# Designing a minibinder for a Corynebacterium YbjN domain-containing protein

Target sequence: MTQTFAPVDQERIETVLDEFDLKHFRGEDGTTRTAFPGLVVFFQIEDFGFKVSTRWLATARSAEDIQTLRLESNTLNQMMMRIRLHPVVRADGTAVLLIEAPFFTTVGVTDQQLRQMLNFYFSGIHHVAEQMRGHLPHIVDELEA

Starting binder: MEKIDELIKSTDKKSLKKLLKIIKKRIEEAKDKDKVKRETIKDVKEDVEVELDYLLFQGKIDGKTAKEIKKFVEEYEKAL

This is the structural model for those sequences.
């Protein structure tokens, strides 16, 4: 069969999401978005290819929880390839977690390569969420309650 | 704030009521005047957008309601 070899756009991403049986929608800015329990995922087309960003929905509010979030993010950042965890401390003193990965696809990628990229990324963010639940169960329980 | 109270009263969905109450609390905490509060309301706006995306994905909220809540937060930000 003919195999696509082309740059990535939102429609190609959405086609892969359809193949994965993942619901998705477009935000007002035109970005494709999907979600999993406690995770909201955004796909942004960039000059270098595309970037996938995920907001982990739990919020760290105490100094202890923020320190735990930072330390575990650093641990995971040392062990994970391509995927980077960014704890963000906000003006009100709370912290949230952003999980991001760039994919350099300007020359083009096949559909199989794109499926592998998204599969790799989704596996990574689920691993992050699982690790964070292990270390910060109370803020995950607050989110789910 | 009267509009968000009306939304809280009018919805039958428990998860949406919970979200609206959290949004109301965050906005009220950000009402204390000064420059730090303006930065806090920008963070609230970002949180609201993410949380509404999550509820839209779950089918717990429709697009019209999501737009109304986003508009409310934007109007509050502008009033600062």
């Amino acid at each position: 069969m003919t195999q696509t070899f082309a740059p990535v756009d939102q429609e190609r991403i959405e086609t892969v999401l359809d193949e994965f049986d993942l619901k998705h929608f477009r935000g007002e800015d035109g970005t494709t978005r999907t979600a999993f329990p406690g995770l909201v995922v955004f796909f942004q087309i960039e000059d270098f290819g595309f970037k996938v960003s995920t907001r982990w929905l739990a919020t760290a509010r105490s100094a202890e929880d923020i320190q735990t979030l930072r330390l575990e993010s650093n641990t995971l950042n040392q062990m994970m390839m391509r995927i980077r965890l960014h704890p963000v401390v906000r003006a009100d003193g709370t912290a949230v977690l952003l999980i991001e990965a760039p994919f350099f696809t300007t020359v083009g990628v096949t559909d199989q390569q794109l499926r592998q990229m998204l599969n790799f990324y989704f596996s990574g963010i689920h691993h992050v969420a699982e690790q964070m639940r292990g270390h910060l169960p109370h803020i995950v329980d607050e989110l789910e309650a | 704030m009267e509009k968000i109270d009306e939304l809280i009263k009018s919805t039958d969905k428990k998860s949406l009521k919970k979200l609206l109450k959290i949004i109301k609390k965050r906005i009220e905490e950000a009402k204390d005047k000064d420059k730090v509060k303006r930065e806090t309301i920008k963070d609230v706006k970002e949180d609201v957008e993410v949380e509404l995306d999550y509820l839209l994905f779950q089918g717990k909220i429709d697009g019209k309601t999501a737009k109304e809540i986003k508009k409310f937060v934007e109007e509050y930000e502008k009033a600062l």

All structures and binding effects here are computed rather than measured, and may be mistaken.

## Variant 1

Problem: How does the binder mutation D53→S rate for binding?

Solution: Beneficial, by prediction, and it becomes the running best. On binder helix 3, D53 forms a salt bridge with target R33. Serine hydrogen-bonds to that arginine instead, while binder E49 takes over the salt bridge. The smaller, neutral side chain may let both residues engage it.

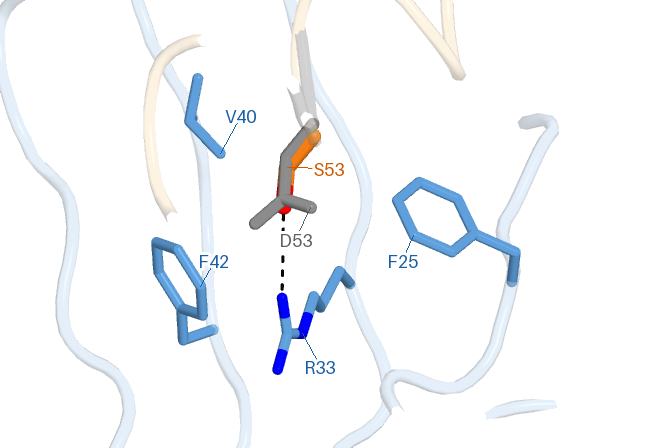
D53→S near target F25 and R33, with the old side chain gray, the new one orange and target residues blue. Here and below, any dashes link polar atoms that lie close in one sampled model; the text follows the consensus of the predictions, so the two can differ.

## Variant 2

Problem: Is the E49→W variant a weaker or stronger partner?

Solution: Much weaker, the prediction says, so E49 stays. Tryptophan cannot replace the salt bridge to target R33, and its bulk may fit poorly. No reliable bound structure emerges to check this.

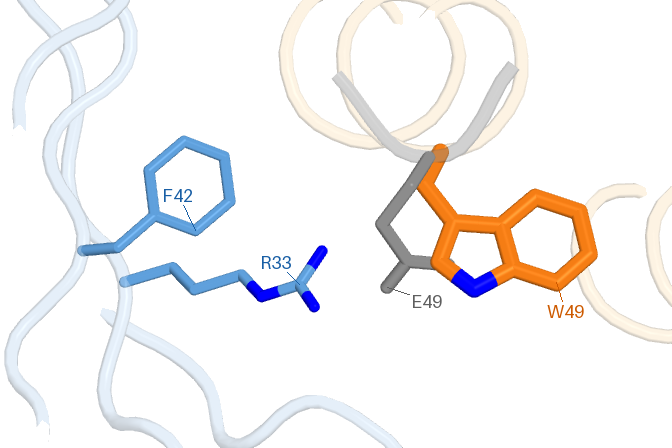
E49→W beside target R33 and F42.

## Variant 3

Problem: Would you expect E51→G, Y54→R and L56→N to loosen the binder's hold?

Solution: Yes, the predicted hold loosens greatly, and the binder's placement becomes uncertain. In the running best, Y54 lies against target A35, V40 and L57 and hydrogen-bonds to the G38 backbone, while binder L56 meets target F25. Polar replacements probably suit these greasy surfaces poorly, and glycine may destabilize helix 3.

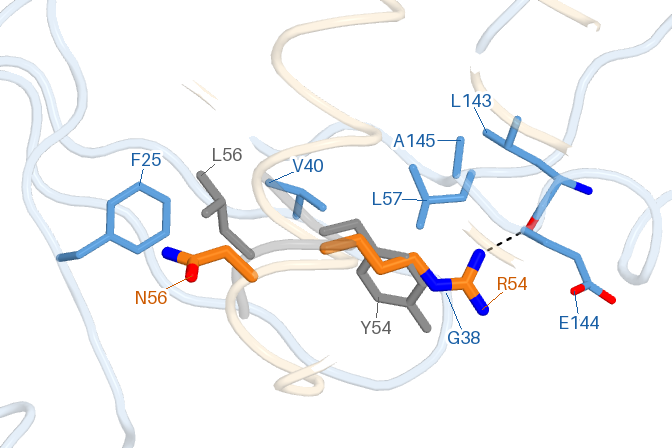
Y54→R and L56→N with target F25, G38, V40 and L57.

## Variant 4

Problem: Does the variant with D43→I, F57→M and K70→R hold on more tightly?

Solution: Seemingly not; its modelled grip loosens. Binder M57 adds contact with target H24 and F25, and R70 keeps a salt bridge to target E28. However, hydrogen bonds to target K23 and A91 disappear, as does binder R26's salt bridge to target D92. These losses may outweigh the added packing.

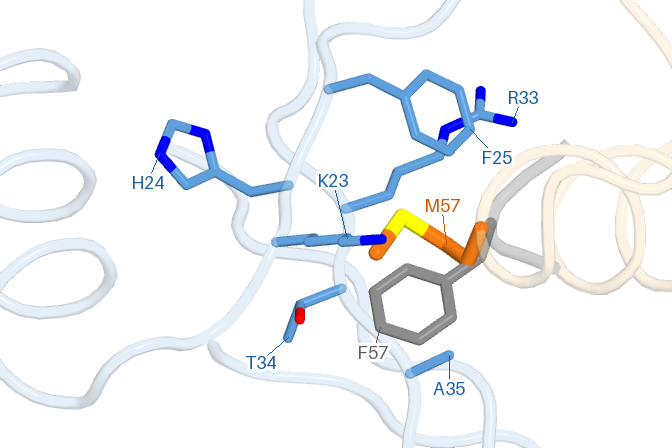
F57→M among target K23, H24, F25, T34 and A35.

## Variant 5

Problem: Does E51→M make the binder stickier?

Solution: No, it is predicted to be about equally sticky, and the running best stands. Glutamate only grazes target L57, whereas methionine rests against target L143, apparently to little benefit by itself.

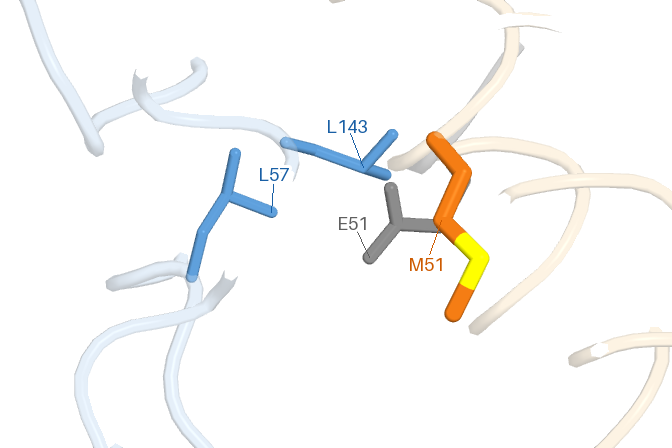
E51→M near target L57 and L143.

## Variant 6

Problem: How do V36→A, S53→A, Y54→W and F57→S rate together?

Solution: Very harmful, by prediction, with no dependable bound arrangement. Alanine at 53 cannot hydrogen-bond to target R33, tryptophan lacks the tyrosine hydroxyl, and serine removes the ring lying against target K23, T34 and A35. Any of these could matter, while the binder's loop residue V36 has little contact to lose.

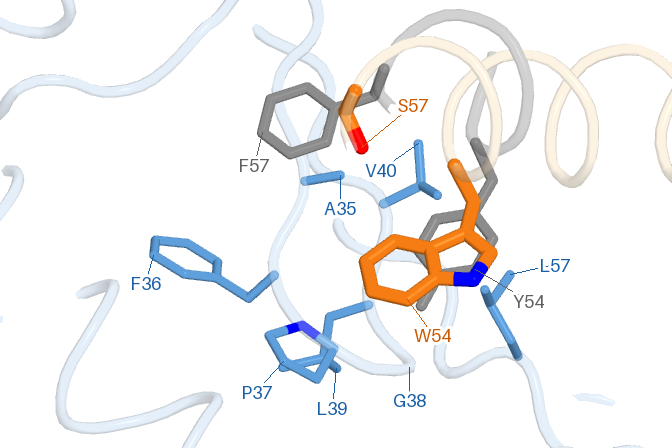
Y54→W and F57→S with target A35, P37, G38 and V40.

## Variant 7

Problem: Do E51→M and F57→I make a weaker or stronger partner?

Solution: Stronger, as modelled, and both are carried forward. Binder M51 again meets target L143. I57 gives up a backbone hydrogen bond to target K23 but extends its packing to H24 and F25, and binder S53 also settles against F25. Since E51→M alone is neutral, the branched isoleucine probably supplies the gain, though the two may cooperate.

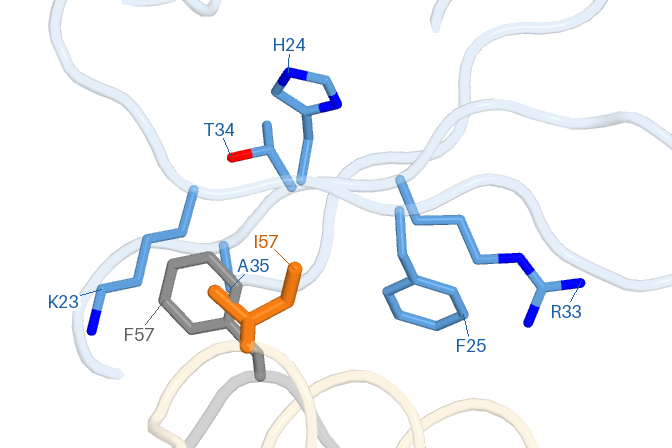
F57→I among target K23, H24, F25, T34 and A35.

## Variant 8

Problem: Would you expect D32→K, T40→L and L56→M to loosen the hold?

Solution: No, the predicted hold tightens, and all three join the running best. Threonine at 40 only brushes target A91, but the longer leucine rests on both A91 and D92, a plausible source of the gain. Binder M56 keeps contact with target F25, and K32 has no stable partner. Elsewhere, binder M51 reaches target L57, and binder K67 pairs with target E28.

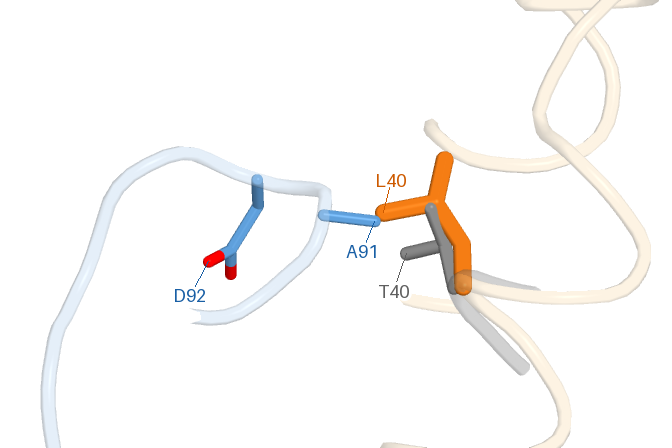
T40→L beside target A91 and D92.

## Variant 9

Problem: Does the variant with Q58→R, K60→D, I61→V and L80→V hold on more tightly?

Solution: Yes, according to the prediction, and all four are kept. None of these positions touches the target consistently, before or after. Binder Y54 gains contact with target P37, so the effect may be indirect.

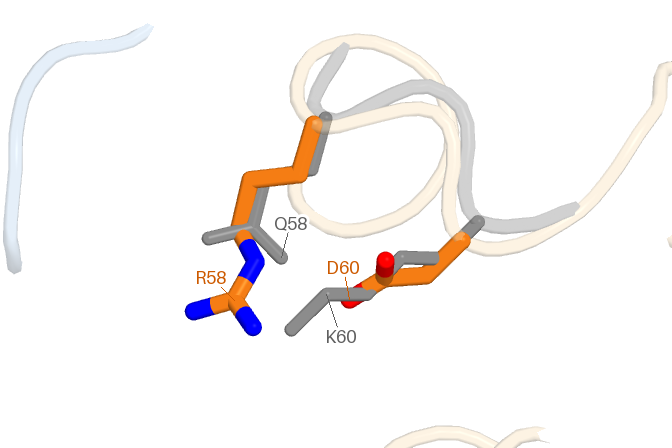
Q58→R and K60→D, with no target residue close enough to draw.

## Variant 10

Problem: Do S15→A and D34→E make the binder stickier?

Solution: No, it is computed to be less sticky. Neither position, in helix 2 and a loop respectively, has a lasting target contact. Binder Y54 loses touch with target P37, but the contacts do not show why.

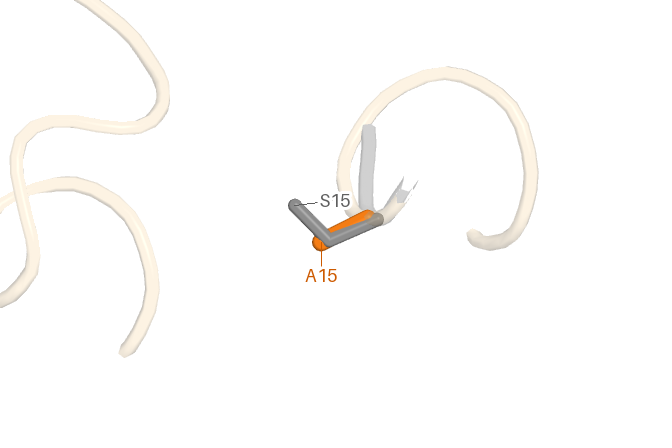
S15→A, with no target residue near enough to show.

## Variant 11

Problem: How do K35→E, L40→T, S53→D and D60→K rate together?

Solution: Very harmful, the prediction suggests. Threonine loses most of leucine's contact with target A91 and D92. Binder D53 reclaims the salt bridge to target R33, and E49 loses it. This mirrors variant 1 and supports a neutral residue at 53, although the other mutations may share the blame.

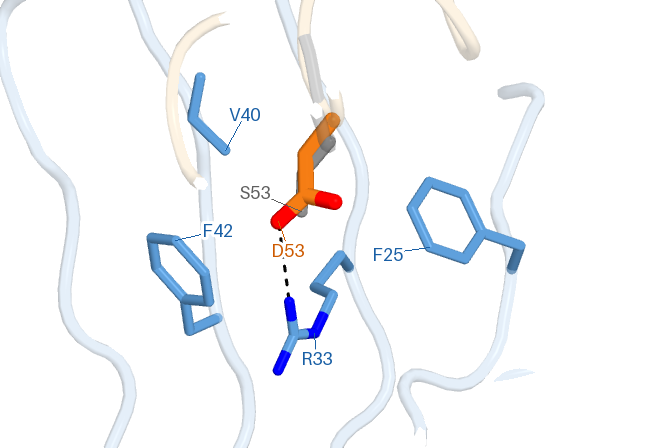
S53→D near target F25 and R33.

## Variant 12

Problem: Do V50→G, S53→Q, Y54→I and I57→D make a weaker or stronger partner?

Solution: Far weaker, by prediction, and the binder cannot be placed reliably. Glycine removes the side chain covering target V40, F42 and R55. Isoleucine at 54 cannot reproduce tyrosine's hydrogen bond, and aspartate puts a charge where I57 meets target F25 and A35. Together they probably dismantle the nonpolar centre of the interface.

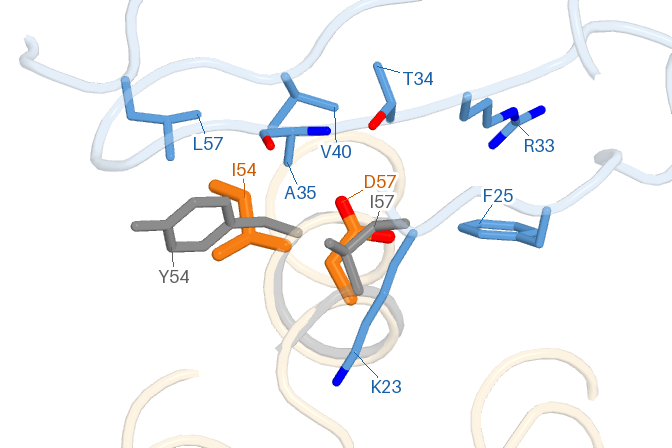
Y54→I and I57→D laid onto the earlier design's pose, with target F25, A35, V40 and L57.

## Variant 13

Problem: Would you expect D43→F, D47→E, E49→S and K67→Y to loosen the hold?

Solution: Yes, the modelled hold loosens sharply. Binder E47 preserves the salt bridges to target R55 and R90, and position 67 only skims target E28 either way. The likelier costs are that F43 loses the hydrogen bond to the backbone of target A91, and S49 loses the salt bridge to target R33.

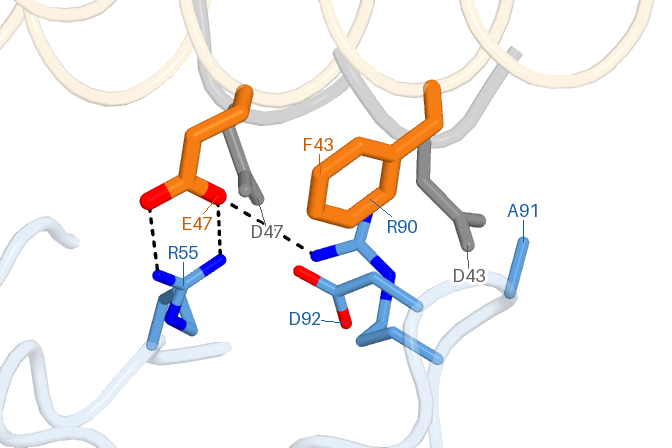
D43→F and D47→E with target R55, R90, A91 and D92.

## Variant 14

Problem: Does the variant with E2→K, I8→K and K31→L hold on more tightly?

Solution: Seemingly not; its predicted grip stays similar, and it is set aside. These positions on helices 1 and 2 make no persistent target contact in either form.

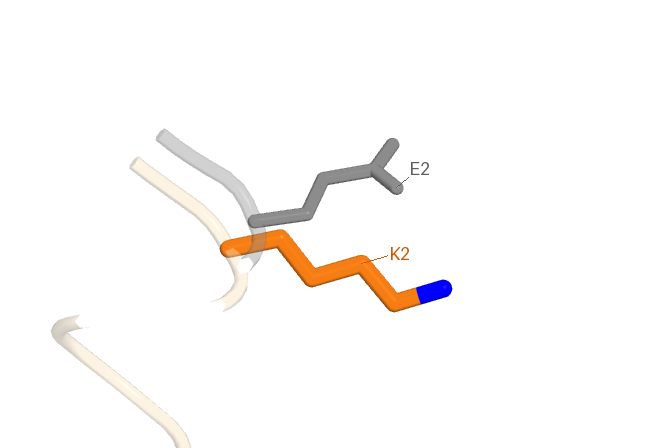
E2→K, with no target residue close enough to appear.

## Variant 15

Problem: Do L40→V, D43→E, V50→L and M56→D make the binder stickier?

Solution: No, it is predicted to be far less sticky. Binder V40 retains its contacts, and L50 adds target L57. Binder E43 gains a salt bridge to target R90 but approaches the negative D92. Aspartate at 56 nearly abandons target F25, and binder I57 loses target K23 and H24. Repulsion and lost packing may outweigh the gains.

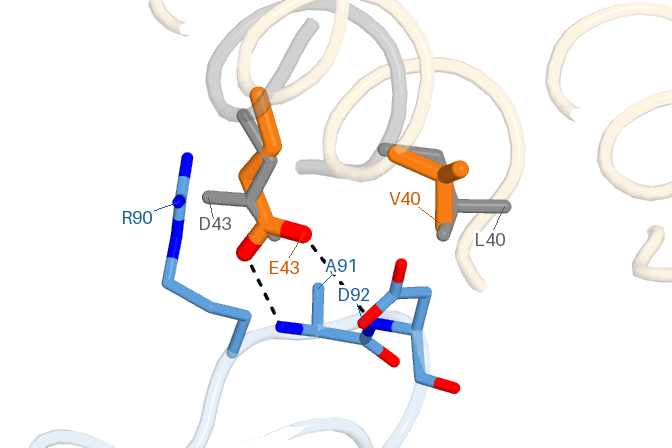
D43→E and L40→V beside target R90, A91 and D92.

## Variant 16

Problem: How do R26→Q, E49→W and I57→F rate together?

Solution: Very harmful, as computed. Glutamine removes a positive charge near target R90, which might be expected to help. But W49 forfeits the salt bridge to target R33, and F57 loses target H24, F25 and T34. Both losses fit the lessons of variants 2 and 7.

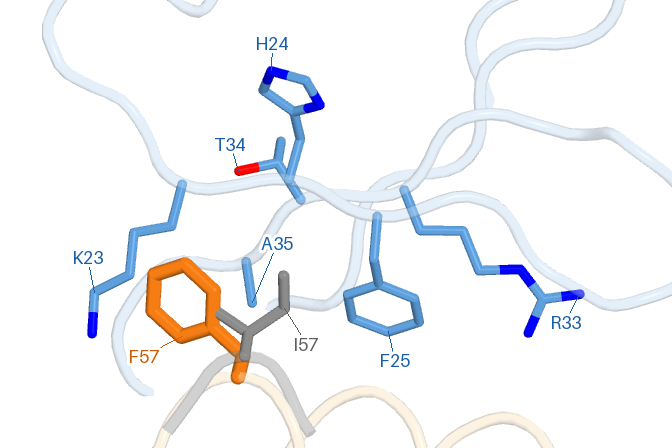
I57→F among target K23, H24, F25, T34 and A35.

## Variant 17

Problem: Is the binder with E28→K a weaker or stronger partner?

Solution: Weaker, the prediction indicates, so the glutamate stays. Neither side chain at this helix 2 position steadily engages the target, leaving the result unexplained by contacts.

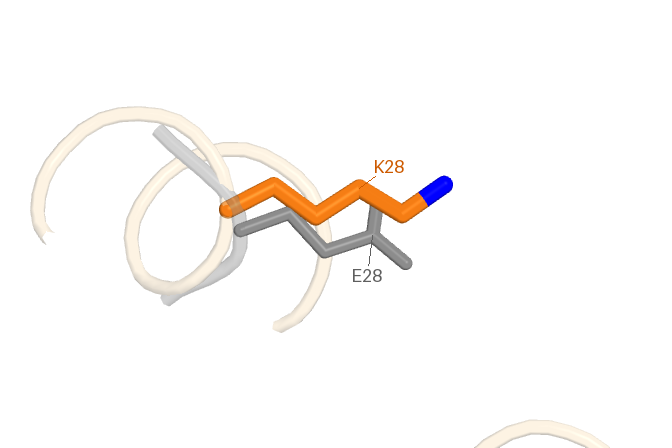
Binder E28→K, with no target residue near enough to draw.

## Variant 18

Problem: Would you expect E49→D and K67→L to loosen the hold?

Solution: No, the predicted hold is about the same, and neither is kept. The shorter aspartate still forms a salt bridge with target R33, suggesting that charge matters more than length here. Binder L67 gains packing against target E28, perhaps offset by like charges meeting: binder K70 with target R33, and binder E74 with target E28.

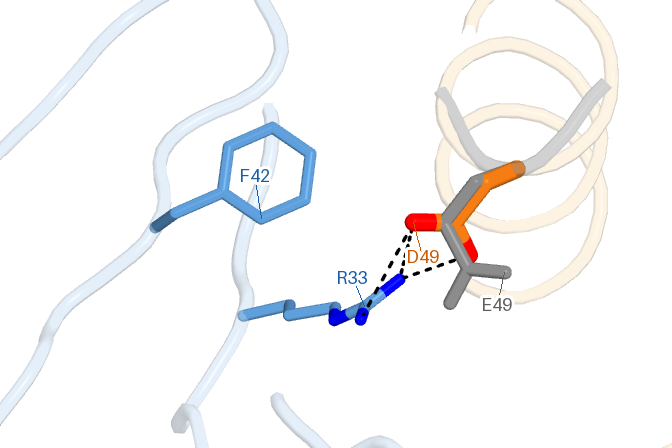
E49→D beside target R33 and F42.

## The final design

The overall best is variant 9, predicted to bind far better than the start. It carries D32→K, T40→L, E51→M, D53→S, L56→M, F57→I, Q58→R, K60→D, I61→V and L80→V.

Final binder: MEKIDELIKSTDKKSLKKLLKIIKKRIEEAKKKDKVKRELIKDVKEDVEVMLSYLMIRGDVDGKTAKEIKKFVEEYEKAV

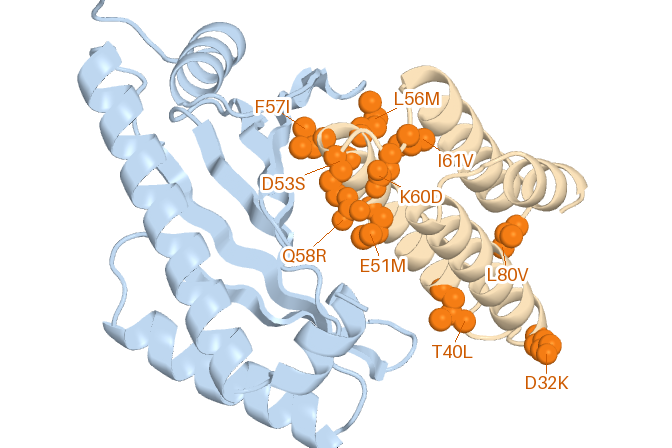
The final complex, with the target pale blue, the binder pale orange and side chains that differ from the start as orange spheres.

## What this target wants from a binder

The predictions favor an interface carried by binder helix 3, with a largely nonpolar centre. Binder V50 covers target V40 and F42, while Y54 combines ring packing with a hydrogen bond to the backbone of target G38. Methionine or leucine at 56 suits target F25, and isoleucine at 57 appears preferable to phenylalanine. Leucine at 40 extends the contact to target A91 and D92.

Around this centre, the predictions favor acids facing the target's arginines: binder D43 by R90, D47 between R55 and R90, and glutamate or aspartate at 49 for R33. A small, neutral serine at 53 seems to let position 49 share R33.

Avoid removing the acid at 49, placing one at 53, 56 or 57, or replacing binder D43, V50 or Y54. Apart from those at 49 and 53, these warnings rest only on combined mutations, so each is less certain individually.